# Side-chain chemistry at a nanobody interface with glutamyl-tRNA amidotransferase

A helical surface that mixes nonpolar and acidic side chains poses a chemical problem: a binder must cover the greasy parts without stripping water from charges it cannot pair. Here that surface belonged to a glutamyl-tRNA amidotransferase from the Parcubacteria group, possibly a single domain of it. All structures and outcomes below were computed predictions, and binding was never measured.

Target: MALYDTIRQDMTNALKQKDEFRLGVLRMLVAALQNQEIEKHAKLVKSGKEPEPLNDEEVMAVIDRETKKRKEVAMGYEQAGRPDASSQEFAEAKILQMYLPERMHGDELRFAVKALYESVPETDRLQFGKVMQKISENLRGKADMSEVSVVLRELMQAR

Starting nanobody: QVQLVESGGGLVQAGGSLRLSCAASGSIDNILVVGWYRQAPGKQRELVAAIVGGGLRVYADSVKGRFTISRDNAKNTVYLQMNSLKPGDTAVYYCNLDLSRSSSTPSYWGQGTQVTVSS

Numbering runs sequentially along each chain. Initially, binder Leu32, Val33, Val52 and Asp98 surrounded target Phe111, while binder Leu47 and Val58 covered the next helical turn, around target Ala115. Binder Tyr37 hydrogen-bonded to target Glu118, and binder Asp61 formed a salt bridge with target Lys134.

## G54Y/Y59D

The CDR2 pair G54Y/Y59D was inferior to the starting design by the score. Binder Gly54 had made a backbone hydrogen bond to target Glu108, while binder Tyr59 grazed target Ser119 and Lys134. The variant could not be placed reliably, so either substitution might have been responsible.

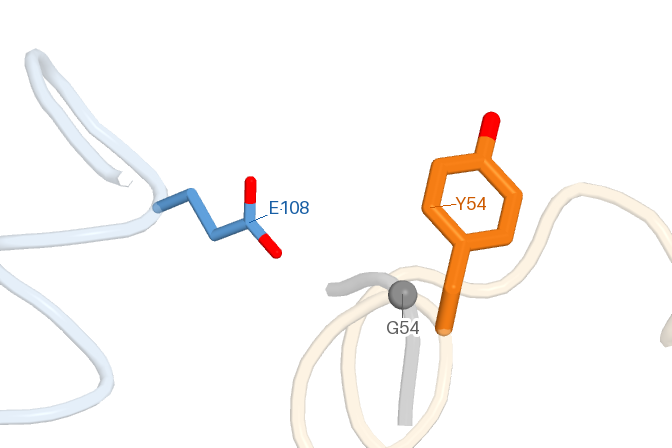
G54Y beside target Glu108, with the old side chain gray, the new one orange and the target blue. Here and below, any dashes link polar atoms that lie close in one sampled model; the text follows the consensus of the predictions, so the two can differ.

## V52L/D98E

V52L/D98E, lengthening side chains in CDR2 and CDR3, was predicted to be deleterious. Both original residues had touched target Phe111, and binder Val52 also met target Ala112. No dependable pose emerged, but the added methylenes may have crowded the ring.

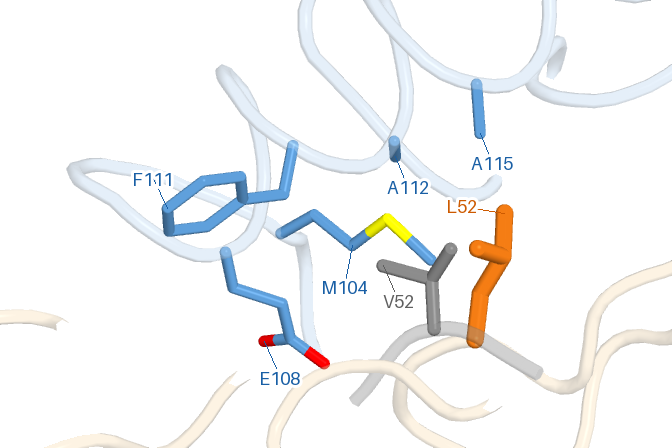
V52L among target Met104, Glu108, Phe111, Ala112 and Ala115.

## L56T

L56T in CDR2 was far inferior by the score. Binder Leu56 had rested against target Met104 and Leu139, and with threonine the docking became uncertain. A shorter, more polar side chain probably covered this hydrophobic patch poorly.

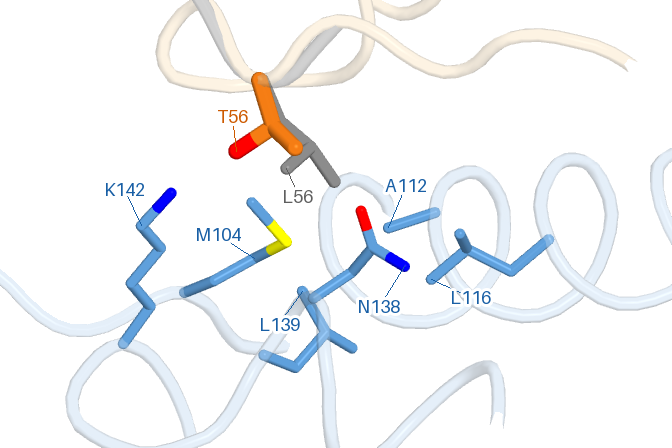
L56T laid onto the earlier pose, near target Met104, Ala112, Leu116 and Leu139.

## G53P

For G53P in CDR2, the predicted effect was deleterious. Binder Gly53 had only brushed target Glu108, yet the variant lacked a convincing pose. Proline restricts the backbone, so the loop may have needed a conformation more accessible to glycine.

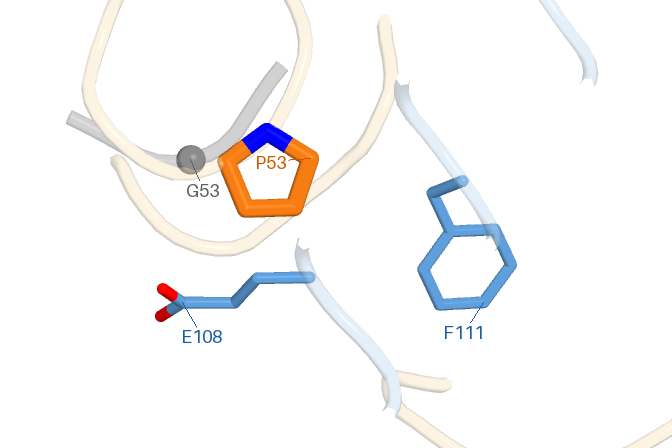
G53P near target Glu108 and Phe111.

## V33F/V58M

Together, V33F in CDR1 and V58M in CDR2 were predicted to be strongly deleterious. Binder Val33 had contacted target Phe111, and binder Val58 target Ala115 and Leu116. Larger residues might not fit so close to the helix, although no trustworthy complex was available to show this.

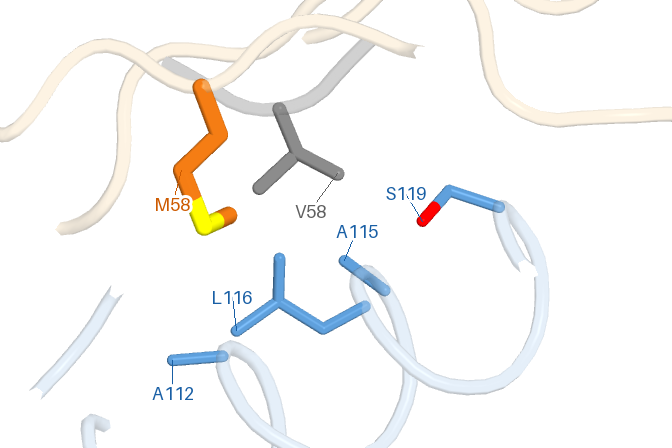
V58M facing target Ala112, Ala115, Leu116 and Ser119.

## T105I

T105I in CDR3 was predicted to be neutral and was not kept. Neither side chain touched the target consistently, so the added hydrocarbon apparently had nothing to cover. Elsewhere, binder Leu32 lost contact with target Glu108.

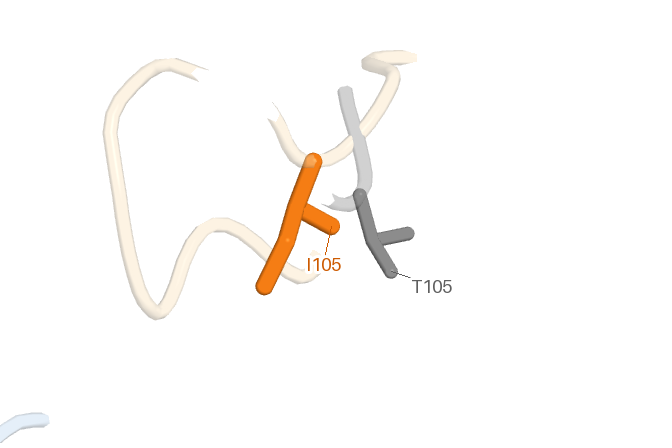
T105I, with no target residue close enough to be drawn.

## G53E/G54F

By the score, G53E/G54F was far inferior to the starting design. These CDR2 glycines had lain beside target Glu108, one hydrogen-bonding to it. With the variant's placement uncertain, repulsion between carboxylates, added bulk and backbone strain all remained possible causes.

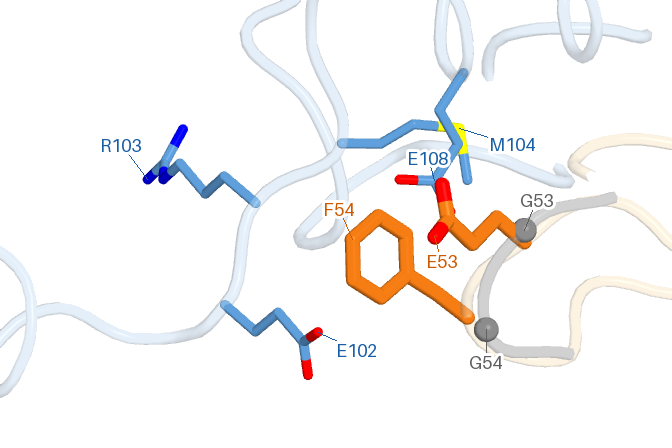
G53E/G54F laid onto the earlier pose, near target Glu102, Arg103, Met104 and Glu108.

## D98N

D98N in CDR3 was predicted to be strongly beneficial and became the best design so far. Like aspartate, asparagine lay against target Phe111. It kept the size but removed the charge, plausibly lowering the cost of burial beside an aromatic ring on an acidic surface. The gain came although binder Val52 lost contact with that ring and binder Gly54 lost its hydrogen bond to target Glu108.

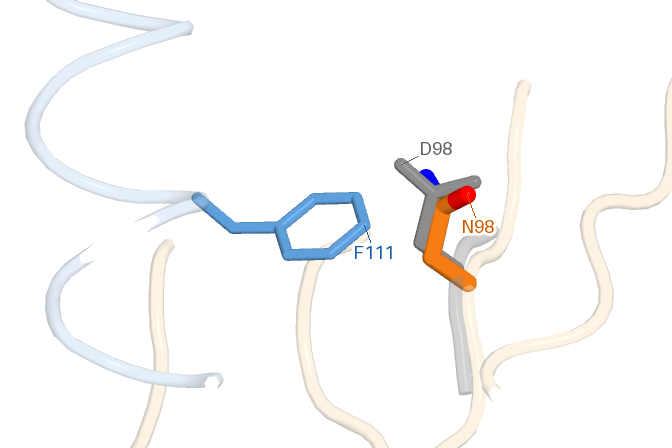
D98N beside target Phe111.

## L32N

L32N in CDR1 was far inferior to the D98N design by the score. Binder Leu32 had spanned target Asp107, Glu108 and Phe111, whereas asparagine reached only the ring. Leucine probably suited this spot because even acidic side chains have nonpolar stems to cover.

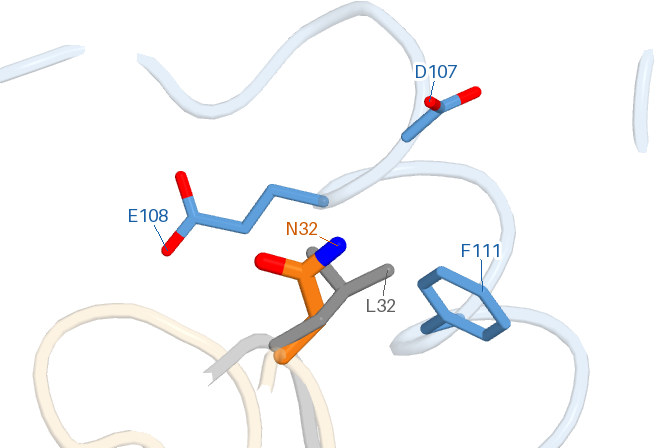
L32N with target Asp107, Glu108 and Phe111.

## V33Q/T105I

V33Q/T105I was superior by the score and was carried forward with D98N. Binder Gln33 retained valine's contact with target Phe111. Binder Thr105 already touched target Asp107 and Phe111 in the D98N design, and isoleucine did likewise. The contacts lost by binder Val52 and Gly54 also returned.

Isoleucine now had a surface to cover, which might explain the contrast with the earlier T105I variant. However, neither substitution was tested alone in this background, so neither could take the credit.

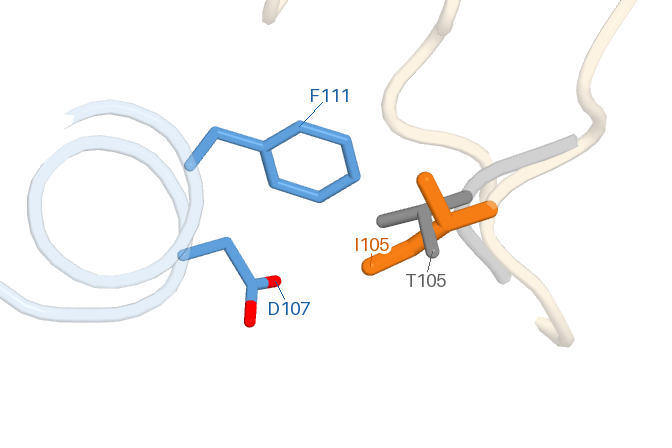
T105I near target Asp107 and Phe111, with the old binder laid onto the new pose.

## Q33R/Y59W

The combination Q33R/Y59W was predicted to be strongly deleterious. Binder Gln33 had adjoined target Phe111, while binder Tyr59 skimmed target Ser119 and Lys134. No reliable arrangement was found afterward; extra bulk at either position, or a buried charge, could have interfered.

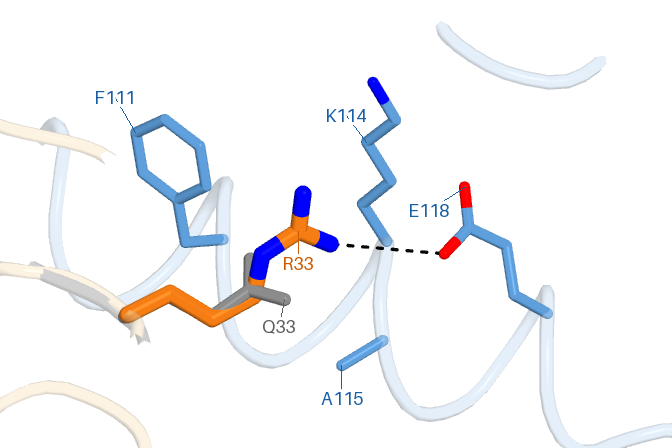
Q33R near target Phe111, Lys114, Ala115 and Glu118.

## S100K

S100K in CDR3 was comparable to the best design so far by the score and was not adopted. Serine had no consistent partner, whereas lysine formed a salt bridge with target Asp107. The pairing may only have repaid the cost of desolvating and ordering the lysine.

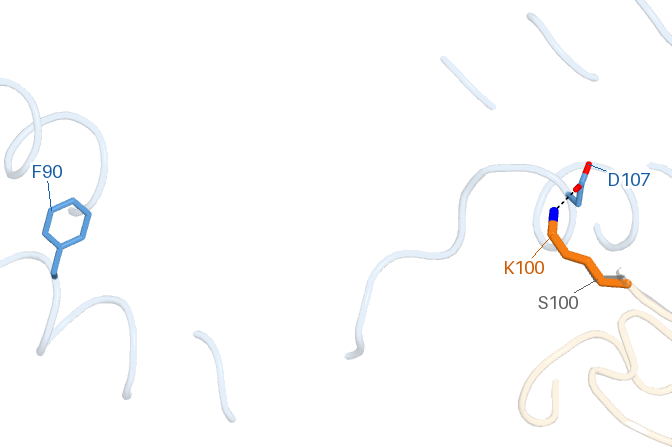
S100K with target Phe90 and Asp107.

## G53Q

The score rated G53Q inferior. Glutamine made fuller contact with target Glu108 than glycine had, but binder Gly54 lost its hydrogen bond to that residue, and binder Val52 left target Phe111. As with proline, replacing this glycine may have disturbed the shape of CDR2.

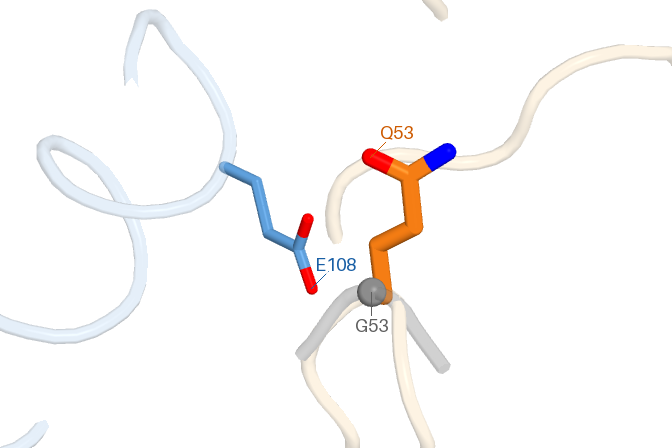
G53Q beside target Glu108.

## N98M

N98M was predicted to be deleterious. Methionine still met target Phe111, but binder Leu32, Gln33 and Tyr37 lost packing against target Asp107, Phe111 and Glu118, respectively. Being uncharged was apparently insufficient here, and the longer side chain may have displaced its neighbors.

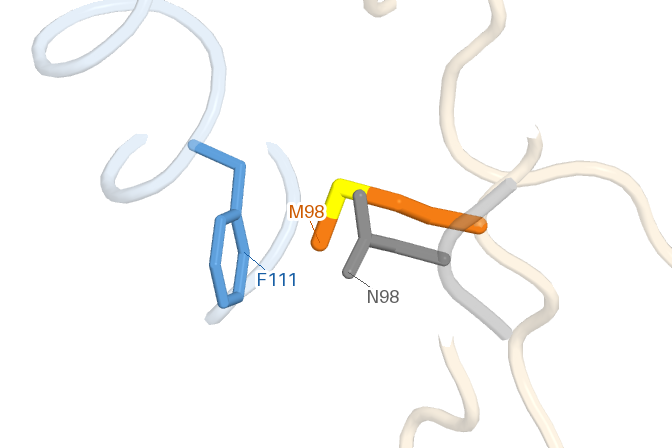
N98M beside target Phe111.

## S103D/I105G

In CDR3, S103D/I105G proved inferior by the score. Glycine gave up the contacts of binder Ile105 with target Asp107 and Phe111. Binder Asp103, unlike serine, lightly touched target Asp107, to which binder Ser102 gained a backbone hydrogen bond. Lost packing or the approach of like charges could have outweighed that bond.

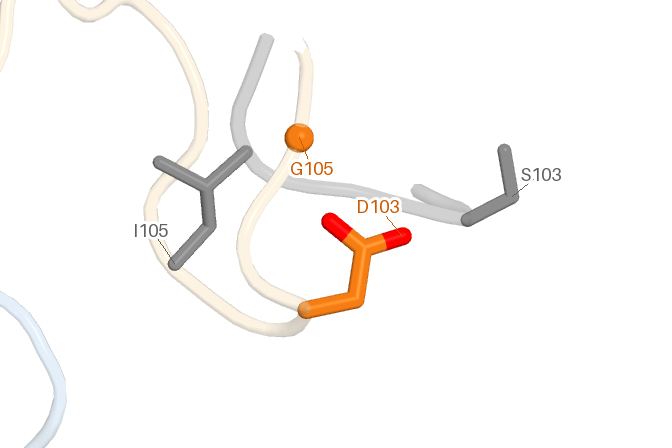
S103D/I105G, with the old binder laid onto the new pose and no target residue close enough to be drawn.

## L56I/Y59L

The predicted effect of L56I/Y59L was neutral, and the pair was not kept. Binder Leu56 had by now settled against target Met104 and Ala112, whereas isoleucine met target Lys142. Binder Leu59, like tyrosine, grazed target Ser119 and Lys134. Binder Val52 lost target Phe111 and binder Gly54 its hydrogen bond, so the contacts did not readily explain the tie.

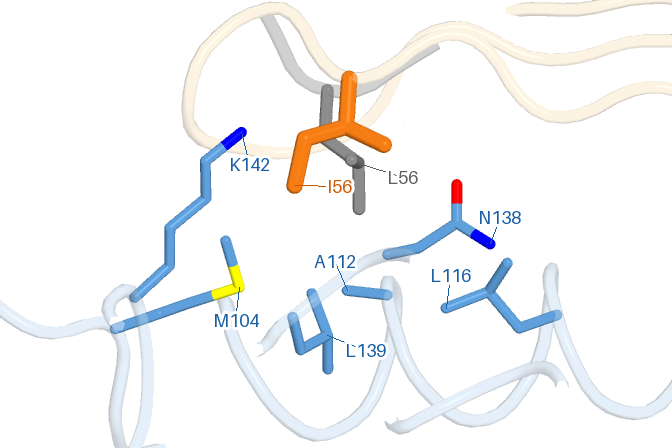
L56I among target Met104, Ala112, Leu139 and Lys142.

## The resulting design

The best design overall was V33Q/D98N/T105I. It was far superior to the start by the score, and its interface was predicted with moderate confidence.

Final nanobody: QVQLVESGGGLVQAGGSLRLSCAASGSIDNILQVGWYRQAPGKQRELVAAIVGGGLRVYADSVKGRFTISRDNAKNTVYLQMNSLKPGDTAVYYCNLNLSRSSSIPSYWGQGTQVTVSS

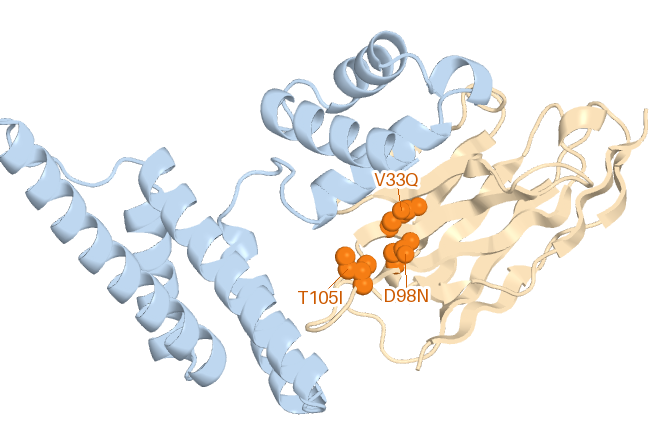
The final complex, with the target pale blue, the binder pale orange and the substituted side chains as orange spheres.

## What this target asks of a binder

The predictions favored a close, uncharged collar around target Phe111, formed by binder Leu32, Gln33, Val52, Asn98 and Ile105. The clearest preferences were for nonpolar leucine at binder position 32 and a compact, neutral amide at 98; Gln33 and Ile105 were supported only as a pair.

In CDR2, the predictions favored glycine at 53 and a sizable hydrophobic residue at 56. Binder Gly54 and Val58 also contributed contacts but were changed only in pairs. The framework contacts of Tyr37, Leu47 and Asp61 were present in the final design, though these residues were never varied.

The results argued against short polar residues at binder positions 32 and 56, negative charge or extra length at 98 and, more tentatively, bulky residues close to the helix. A new salt bridge or hydrogen bond did not by itself ensure better predicted binding.